The starting design is an antibody Fv that sits against helices of an ArsR-family DNA-binding transcriptional regulator from Pseudomonadota.

Starting design: VH: EVQLVESGGGLVQPGGSLRLSCAASGFTEPIPNMHWVRQAPGKGLEWVAATYALVNIETYADSVKGRFTISADTSKNTAYLQMNSLRAEDTAVYYCARFVRGSKSDDDYWGQGTLVTVSS VL: DIQMTQSPSSLSASVGDRVTITCRASQSVYRYLAWYQQKPGKAPKLLIYSASNLQSGVPSRFSGSRSGTDFTLTISSLQPEDFATYYCQQQSSSYTFGQGTKVEIK

Target: MVKHDDVQLDLVFAALADGTRRRVLTQLEQGSYSVSELAQQHAMSLPGFMKHLAVLEAAGLIARSKQGRIVRCTLEAEPMQEAAQWIAHYERYWNAQLDALGRYLYHEEQTCTQANTPEKSASSAITPSVPTKSGARGPSRKR

Structure prediction before any mutation:
Amino acid sequence: MVKHDDVQLDLVFAALADGTRRRVLTQLEQGSYSVSELAQQHAMSLPGFMKHLAVLEAAGLIARSKQGRIVRCTLEAEPMQEAAQWIAHYERYWNAQLDALGRYLYHEEQTCTQANTPEKSASSAITPSVPTKSGARGPSRKR
Amino acid sequence: EVQLVESGGGLVQPGGSLRLSCAASGFTEPIPNMHWVRQAPGKGLEWVAATYALVNIETYADSVKGRFTISADTSKNTAYLQMNSLRAEDTAVYYCARFVRGSKSDDDYWGQGTLVTVSS
Amino acid sequence: DIQMTQSPSSLSASVGDRVTITCRASQSVYRYLAWYQQKPGKAPKLLIYSASNLQSGVPSRFSGSRSGTDFTLTISSLQPEDFATYYCQQQSSSYTFGQGTKVEIK
């Protein structure tokens, strides 16, 4: 389980890495729309807009249905679940780091009347800033 | 009318190479994906590779990683499968396909297949 | 890697019989499962997409259903033209096929 085939995650994150595509997905929360209806909301050429729809379709985030000459789009939100779970893992990781810092700072306060604080390196290497003794401020991250 | 046409199959010795082509015609919109699927004589279907050329993502079955390369030329609506270090077990009919999921009236598109025979 | 375990590998049935073929995915593929029919010398033909939706032009005797990671193709009344090999394919990741089920008409 160390390595997964993350191609689906790659497709979803590539699709979400564009403001136009995110706005299209937000529009589709309201229901189905024709390609013409979606395109009217965006200041770009139709060929350029169609490339955005193809990227969304490749990620499985929209479904397209032809009835004669009209193509209608609907939102397919299920592929986002895996991406959301991936992001949520890092929220849990980050919350655990903040809890550990909070416990360290609490113990430091409790020991200020007696013993020296043990030499503890805050987890500092690759993780984001964690204040040491000179000004305890953890970054706040919320999801 | 949408069509996918494979070409480039043939007889090759083990260790040799072939390049398959899949020419797409009749698509009025950008093609979101192209896949290669193979079927050995008398055997089941095996997915081989996919390209998502608009985002430069390619993926491969474990059985062909490191030996096969999928690519696309979006200006020609053509996908390619470069097959190197061919083995007898690569003998199969190779189909190109475009798959669609979640769509009521959209069709899959499959080519007719091209035969690759790897034998000494 | 998502494994698709398809059963049975073959079956024989008479015209008019109800036939059921199953696929189990090794992990969730949501509803992204298709059923294909293949006759000798031909490319596969899509029957069912998104687990349960009948493809245009496919007779209504074909149906698909899903329960969790278990998927079923049903032919309610087998016809002579239905002898073929049937494949499931997950379309969530890597587009893996089941091993196939050969249906023979008595």

All structures, and whether each change helps or hurts binding, are computed predictions that no measurement has confirmed. Binder residues carry H: (heavy) or L: (light) and are numbered sequentially along each chain; unprefixed residues are the target's.

In CDR-H2, H:Tyr52, H:Leu54, H:Val55 and H:Ile57 cover a hydrophobic patch formed by Leu11, Ala14, Val55 and Ala58. CDR-H1 lies along the helix from Met50 to Ala58, while CDR-L1 meets the acidic Glu76 and Glu78. Each mutant is compared with its parent, the best design so far.

## Mutant 1

Q: H:Tyr52 rests against Leu11 and Ala58, and L:Tyr30 against Glu78. What follows from H:Tyr52 to His and L:Tyr30 to Leu?

A: Predicted affinity decreases. The binder shifts, histidine keeps only Leu11, and leucine grazes Glu78 and Glu82. The smaller ring may cover the hydrophobic patch less well.

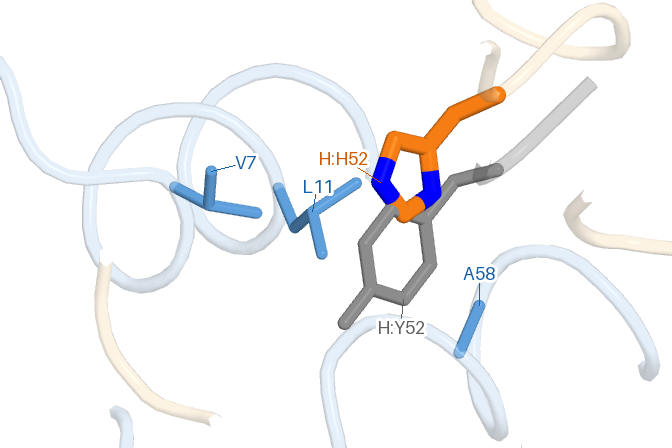
H:Tyr52 to His near Val7, Leu11 and Ala58, with the old side chain gray, the new orange and target residues blue. Throughout, dashed lines are the polar contacts of just the one model drawn; the text goes by what most predictions agree on, which may be fewer bonds.

## Mutant 2

Q: H:Leu54 touches target Val55, while L:Ser94 has no steady partner. How do H:Leu54 to Asp and L:Ser94 to Leu fare?

A: The mutant underperforms in silico. In a shifted pose, aspartate lies against Lys51 and leucine brushes Val7. Losing nonpolar contact with target Val55 is a plausible cost.

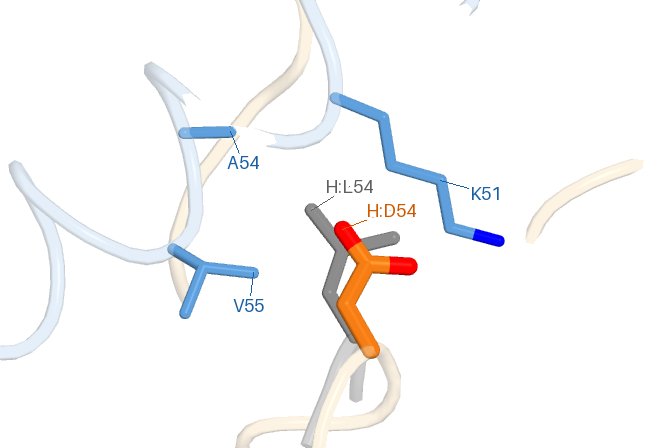
H:Leu54 to Asp beside target Lys51, Ala54 and Val55.

## Mutant 3

Q: H:Pro32 sits on Ala54, Glu57 and Ala58; H:Val100 makes no lasting contact. What about H:Pro32 to Asp and H:Val100 to Pro?

A: They are predicted to weaken binding. The pose moves, aspartate only skims Ala58, and H:Pro30 leaves Met50. A carboxylate may be unwelcome near Glu57, or the new proline may distort CDR-H3.

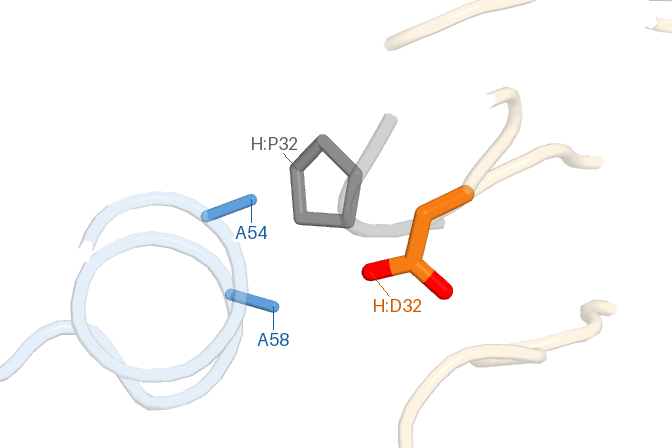
H:Pro32 to Asp near Ala54 and Ala58, with the parent overlaid on the new pose.

## Mutant 4

Q: H:Arg101 hydrogen-bonds to Gln8 and the Ala59 backbone, while L:Ser94 is unengaged. What do H:Arg101 to Leu and L:Ser94 to Tyr do?

A: Predicted affinity decreases sharply, and no reliable pose emerges. Leucine cannot make arginine's hydrogen bonds, though the bulky tyrosine may share the blame.

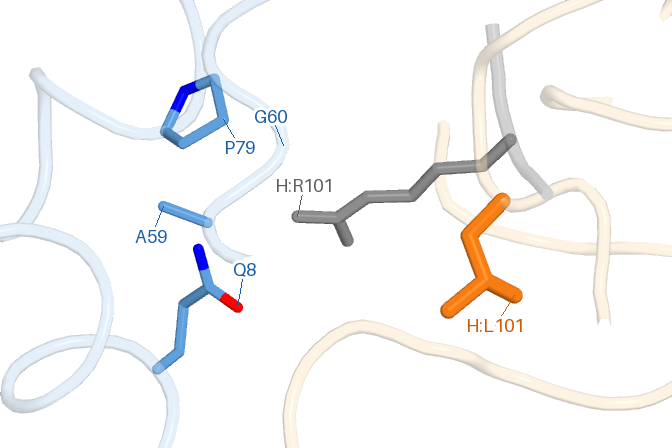
H:Arg101 to Leu, overlaid on the parent's pose near Gln8, Ala59 and Pro79.

## Mutant 5

Q: H:Val55 nestles against target Ala14 and Val55, and L:Ser92 grazes Gln8. What comes of H:Val55 to Pro and L:Ser92 to Gly?

A: The mutant comes out far behind in the prediction, with no dependable pose to explain why. Proline might bend CDR-H2 away from its patch.

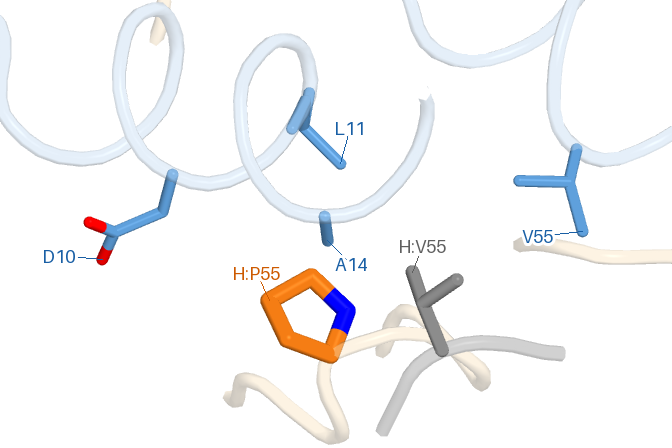
H:Val55 to Pro near target Leu11, Ala14 and Val55.

## Mutant 6

Q: H:Pro32 contacts Ala54, Glu57 and Ala58, and L:Tyr30 contacts Glu78. How do H:Pro32 to Asn and L:Tyr30 to Ser compare?

A: This mutant outperforms in silico and becomes the parent. The binder resettles, serine hydrogen-bonds to Glu78, and H:Val100 reaches Ala58. Asparagine only brushes the helix, so giving the glutamate a hydrogen bond may be what helps, though neither mutation is tested alone.

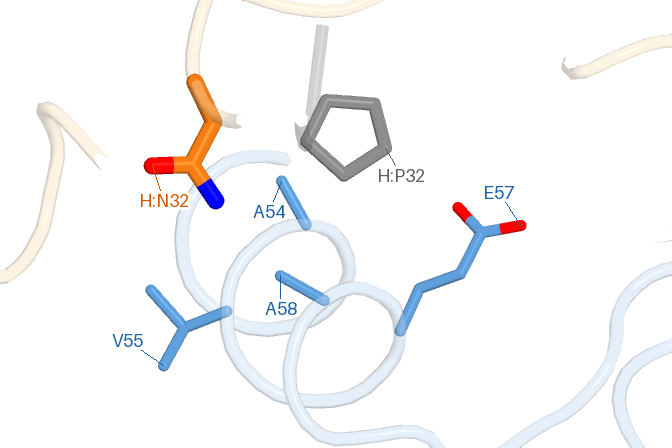
H:Pro32 to Asn beside target Ala54, Val55, Glu57 and Ala58.

## Mutant 7

Q: H:Asn33 skims Ala58, and H:Ile57 lies on Asp10 and Leu11. What happens with H:Asn33 to Tyr and H:Ile57 to Phe?

A: They are predicted to weaken binding greatly. Tyrosine meets Ala58 and phenylalanine adds Val7, but the pose shifts, with H:Tyr52 losing Ala58 and H:Val55 losing Ala14. The rings seem to displace their neighbors.

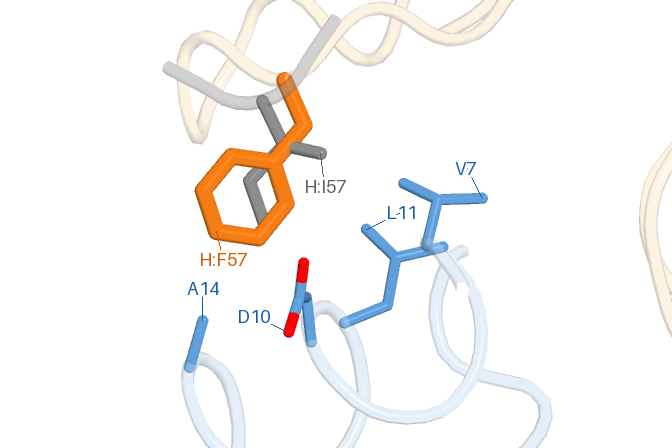
H:Ile57 to Phe near Val7, Asp10, Leu11 and Ala14.

## Mutant 8

Q: H:Asn33 lightly touches Ala58, and L:Gln91 has no regular target partner. What about H:Asn33 to Gly and L:Gln91 to Leu?

A: Predicted affinity increases, and both mutations are kept. Neither new residue steadily touches the target, and H:Val100 leaves Ala58, so the contacts do not explain the gain.

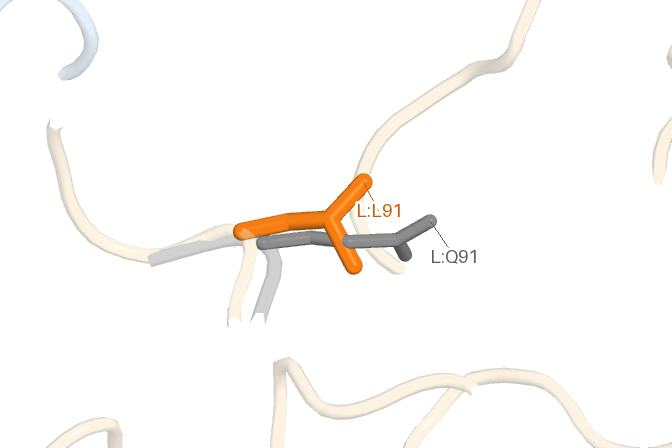
L:Gln91 to Leu, with no target residue close enough to draw.

## Mutant 9

Q: H:Tyr52 covers Leu11 and Ala58, and H:Leu54 now meets target Lys51 and Val55. What results from H:Tyr52 to Leu and H:Leu54 to Phe?

A: The mutant badly underperforms in silico and cannot be placed with confidence. Both replacements are hydrophobic, which suggests that shape also matters on this patch.

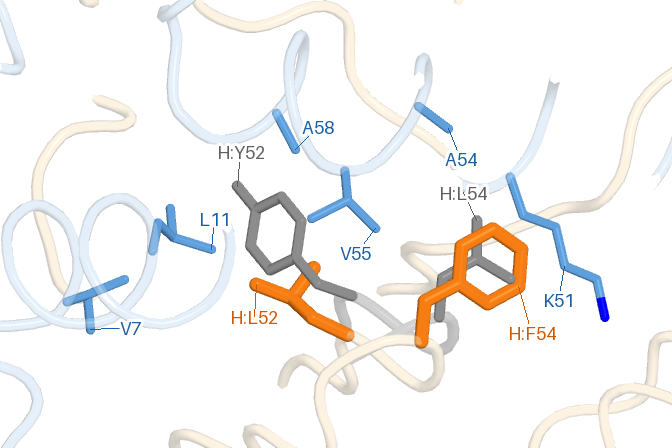
H:Tyr52 to Leu and H:Leu54 to Phe near target Leu11, Lys51, Val55 and Ala58.

## Mutant 10

Q: H:Ile57 touches Asp10 and Leu11, while L:Arg31 forms salt bridges with Glu76 and Glu78. How do H:Ile57 to Val and L:Arg31 to Phe fare?

A: The pair comes out behind in the prediction. Valine keeps isoleucine's partners, but phenylalanine merely grazes Glu78. The lost charge pairing is the likelier cause.

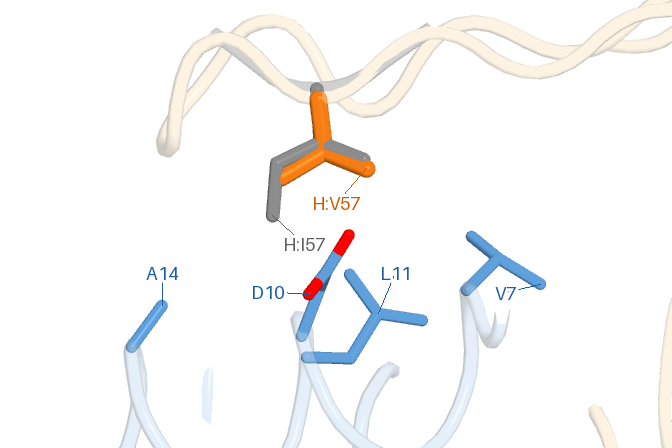
H:Ile57 to Val near Val7, Asp10, Leu11 and Ala14.

## Mutant 11

Q: H:Glu29 pairs with Arg64 near the like-charged Glu57, and H:Val55 contacts target Ala14 and Val55. What do H:Glu29 to Phe and H:Val55 to Phe do?

A: Predicted affinity decreases steeply. H:Phe29 spreads over Met50, Leu53, Ala54, Glu57 and Arg64, and H:Phe55 adds Leu11 and Ala58. However, H:Ile57 loses Asp10 and Leu11, and the H:Glu29 salt bridge is gone. The added packing apparently fails to repay such losses.

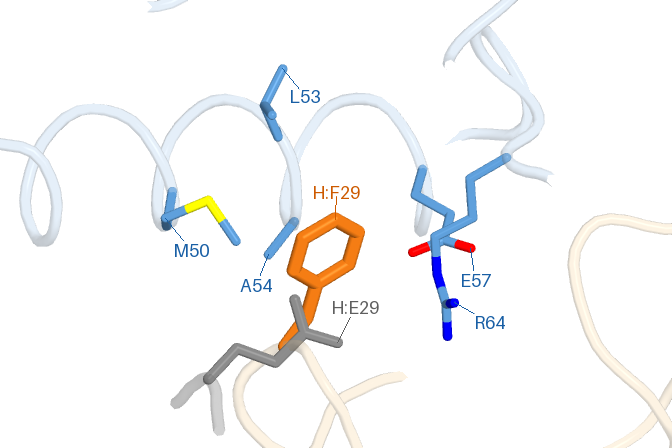
H:Glu29 to Phe among Met50, Leu53, Ala54, Glu57 and Arg64.

## Mutant 12

Q: H:Gly102 has no steady contact, and L:Ser92 brushes Asp6 and Gln8. What follows from H:Gly102 to Arg and L:Ser92 to Gly?

A: They are predicted to strengthen binding and are carried forward. H:Arg102 lies against Gln8 and forms a salt bridge with Glu82, roles H:Arg101 holds in the parent. The backbones of L:Ser93 and L:Ser94 gain hydrogen bonds to Val7 and Gln8, perhaps because glycine lets CDR-L3 settle. The same glycine appears in mutant 5, which points suspicion at the proline there.

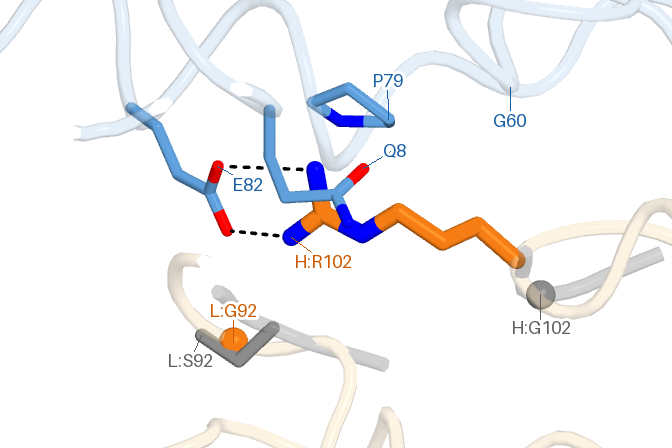
H:Gly102 to Arg and L:Ser92 to Gly with Gln8, Gly60, Pro79 and Glu82.

## Mutant 13

Q: H:Tyr52 rests on Leu11 and Ala58, and L:Ser93 shares a backbone hydrogen bond with Val7. What about H:Tyr52 to Ser and L:Ser93 to Arg?

A: The mutant comes out far behind in the prediction, and its pose is uncertain. Serine probably leaves the hydrophobic patch uncovered, although arginine could also disturb CDR-L3.

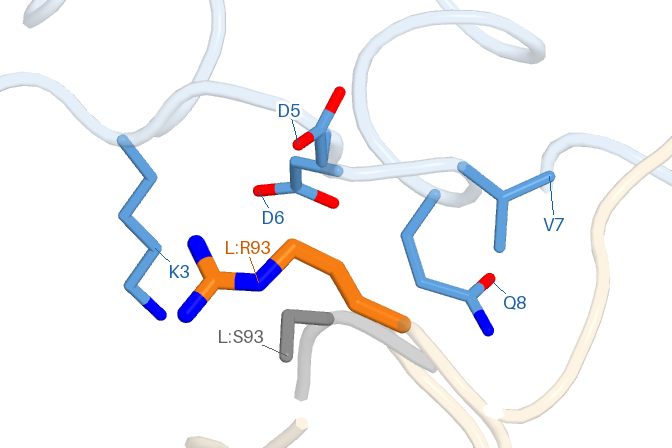
L:Ser93 to Arg, overlaid on the parent's pose near Asp6, Val7 and Gln8.

## Mutant 14

Q: H:Val100 now touches Glu57, and L:Gly92 skims Lys3, Asp6 and Gln8. What comes of H:Val100 to Lys and L:Gly92 to His?

A: Predicted affinity decreases. Histidine hydrogen-bonds to Glu82 and the Gln8 backbone, but lysine finds no steady partner. As the pose shifts, H:Arg102 trades Gln8 and Glu82 for Glu76 and Glu78, possibly crowded out by histidine.

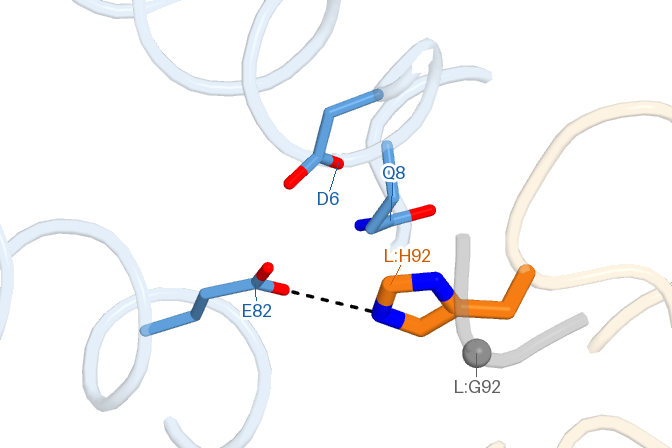
L:Gly92 to His near Asp6, Gln8 and Glu82.

## Mutant 15

Q: H:Tyr52 contacts Leu11 and Ala58, and H:Leu54 contacts target Lys51 and Val55. How do H:Tyr52 to Leu and H:Leu54 to Ile compare?

A: They are predicted to weaken binding severely, leaving no trustworthy pose. Since isoleucine is a conservative replacement, the missing aromatic ring is the stronger suspect.

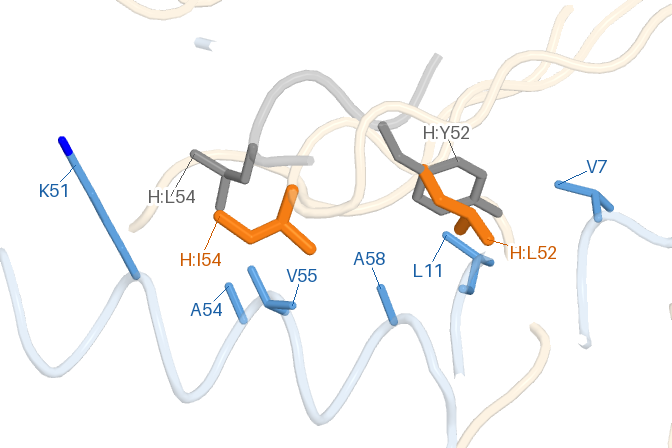
H:Tyr52 to Leu and H:Leu54 to Ile, overlaid on the parent's pose near target Leu11, Lys51, Val55 and Ala58.

## Mutant 16

Q: H:Glu29 pairs with Arg64 close to Glu57, and L:Gly92 grazes Lys3, Asp6 and Gln8. What happens with H:Glu29 to Lys and L:Gly92 to Asp?

A: The mutant underperforms in silico by a wide margin. Lysine bridges to Glu57 but sits near Arg64, apparently exchanging one repulsion for another. Aspartate only brushes Gln8 and may suit its acidic surroundings poorly, while CDR-H3 loses contacts with Glu57, Ile62 and Ala63.

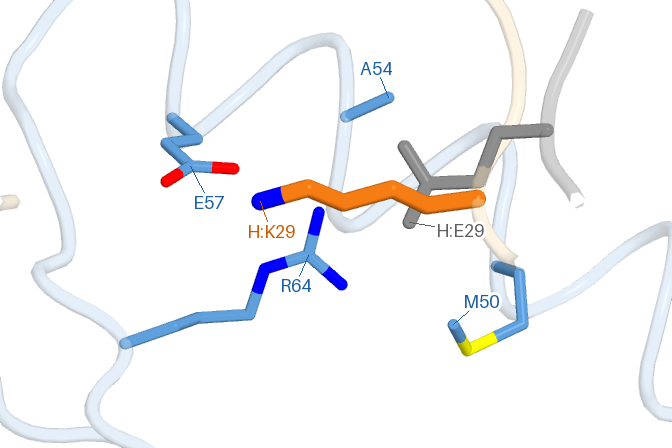
H:Glu29 to Lys near Met50, Ala54, Glu57 and Arg64.

## The final design

Mutant 12 is the overall best, coming out far ahead of the start in the prediction, with a confidently modelled interface. It carries H:Pro32 to Asn, H:Asn33 to Gly, H:Gly102 to Arg, L:Tyr30 to Ser, L:Gln91 to Leu and L:Ser92 to Gly.

Final design: VH: EVQLVESGGGLVQPGGSLRLSCAASGFTEPINGMHWVRQAPGKGLEWVAATYALVNIETYADSVKGRFTISADTSKNTAYLQMNSLRAEDTAVYYCARFVRRSKSDDDYWGQGTLVTVSS VL: DIQMTQSPSSLSASVGDRVTITCRASQSVSRYLAWYQQKPGKAPKLLIYSASNLQSGVPSRFSGSRSGTDFTLTISSLQPEDFATYYCQQLGSSYTFGQGTKVEIK

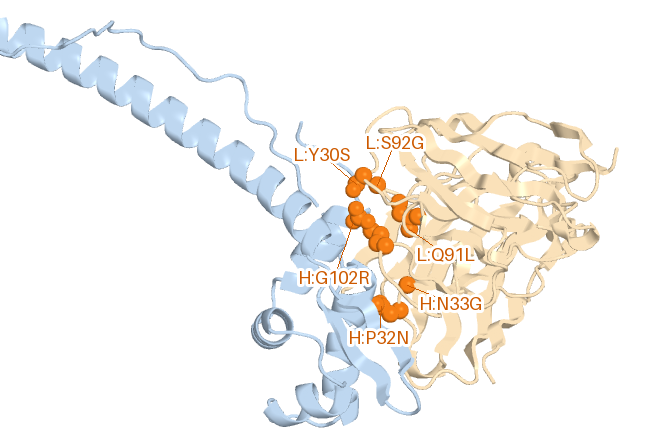
The final complex, with the target pale blue, the binder pale orange and side chains that differ from the start as orange spheres.

Because the mutations come in pairs, preferences at single positions are inferences. The predictions favor a closely fitted hydrophobic center, with aromatic H:Tyr52 over Leu11 and Ala58, flanked by aliphatic H:Leu54, H:Val55 and H:Ile57. Around it they favor complementary polar groups: L:Ser30 and L:Arg31 at Glu78, H:Arg102 at Glu82, and H:Glu29 at Arg64. Small residues appear to suit H:33 and L:92, the latter beside backbone hydrogen bonds to Val7 and Gln8.

The predictions disfavor replacing H:Tyr52, removing engaged arginines, putting proline at H:55 or H:100, and putting aspartate at H:32, H:54 or L:92. They also disfavor extra aromatic rings in CDR-H1 and CDR-H2, which can gain contacts while costing neighboring residues theirs.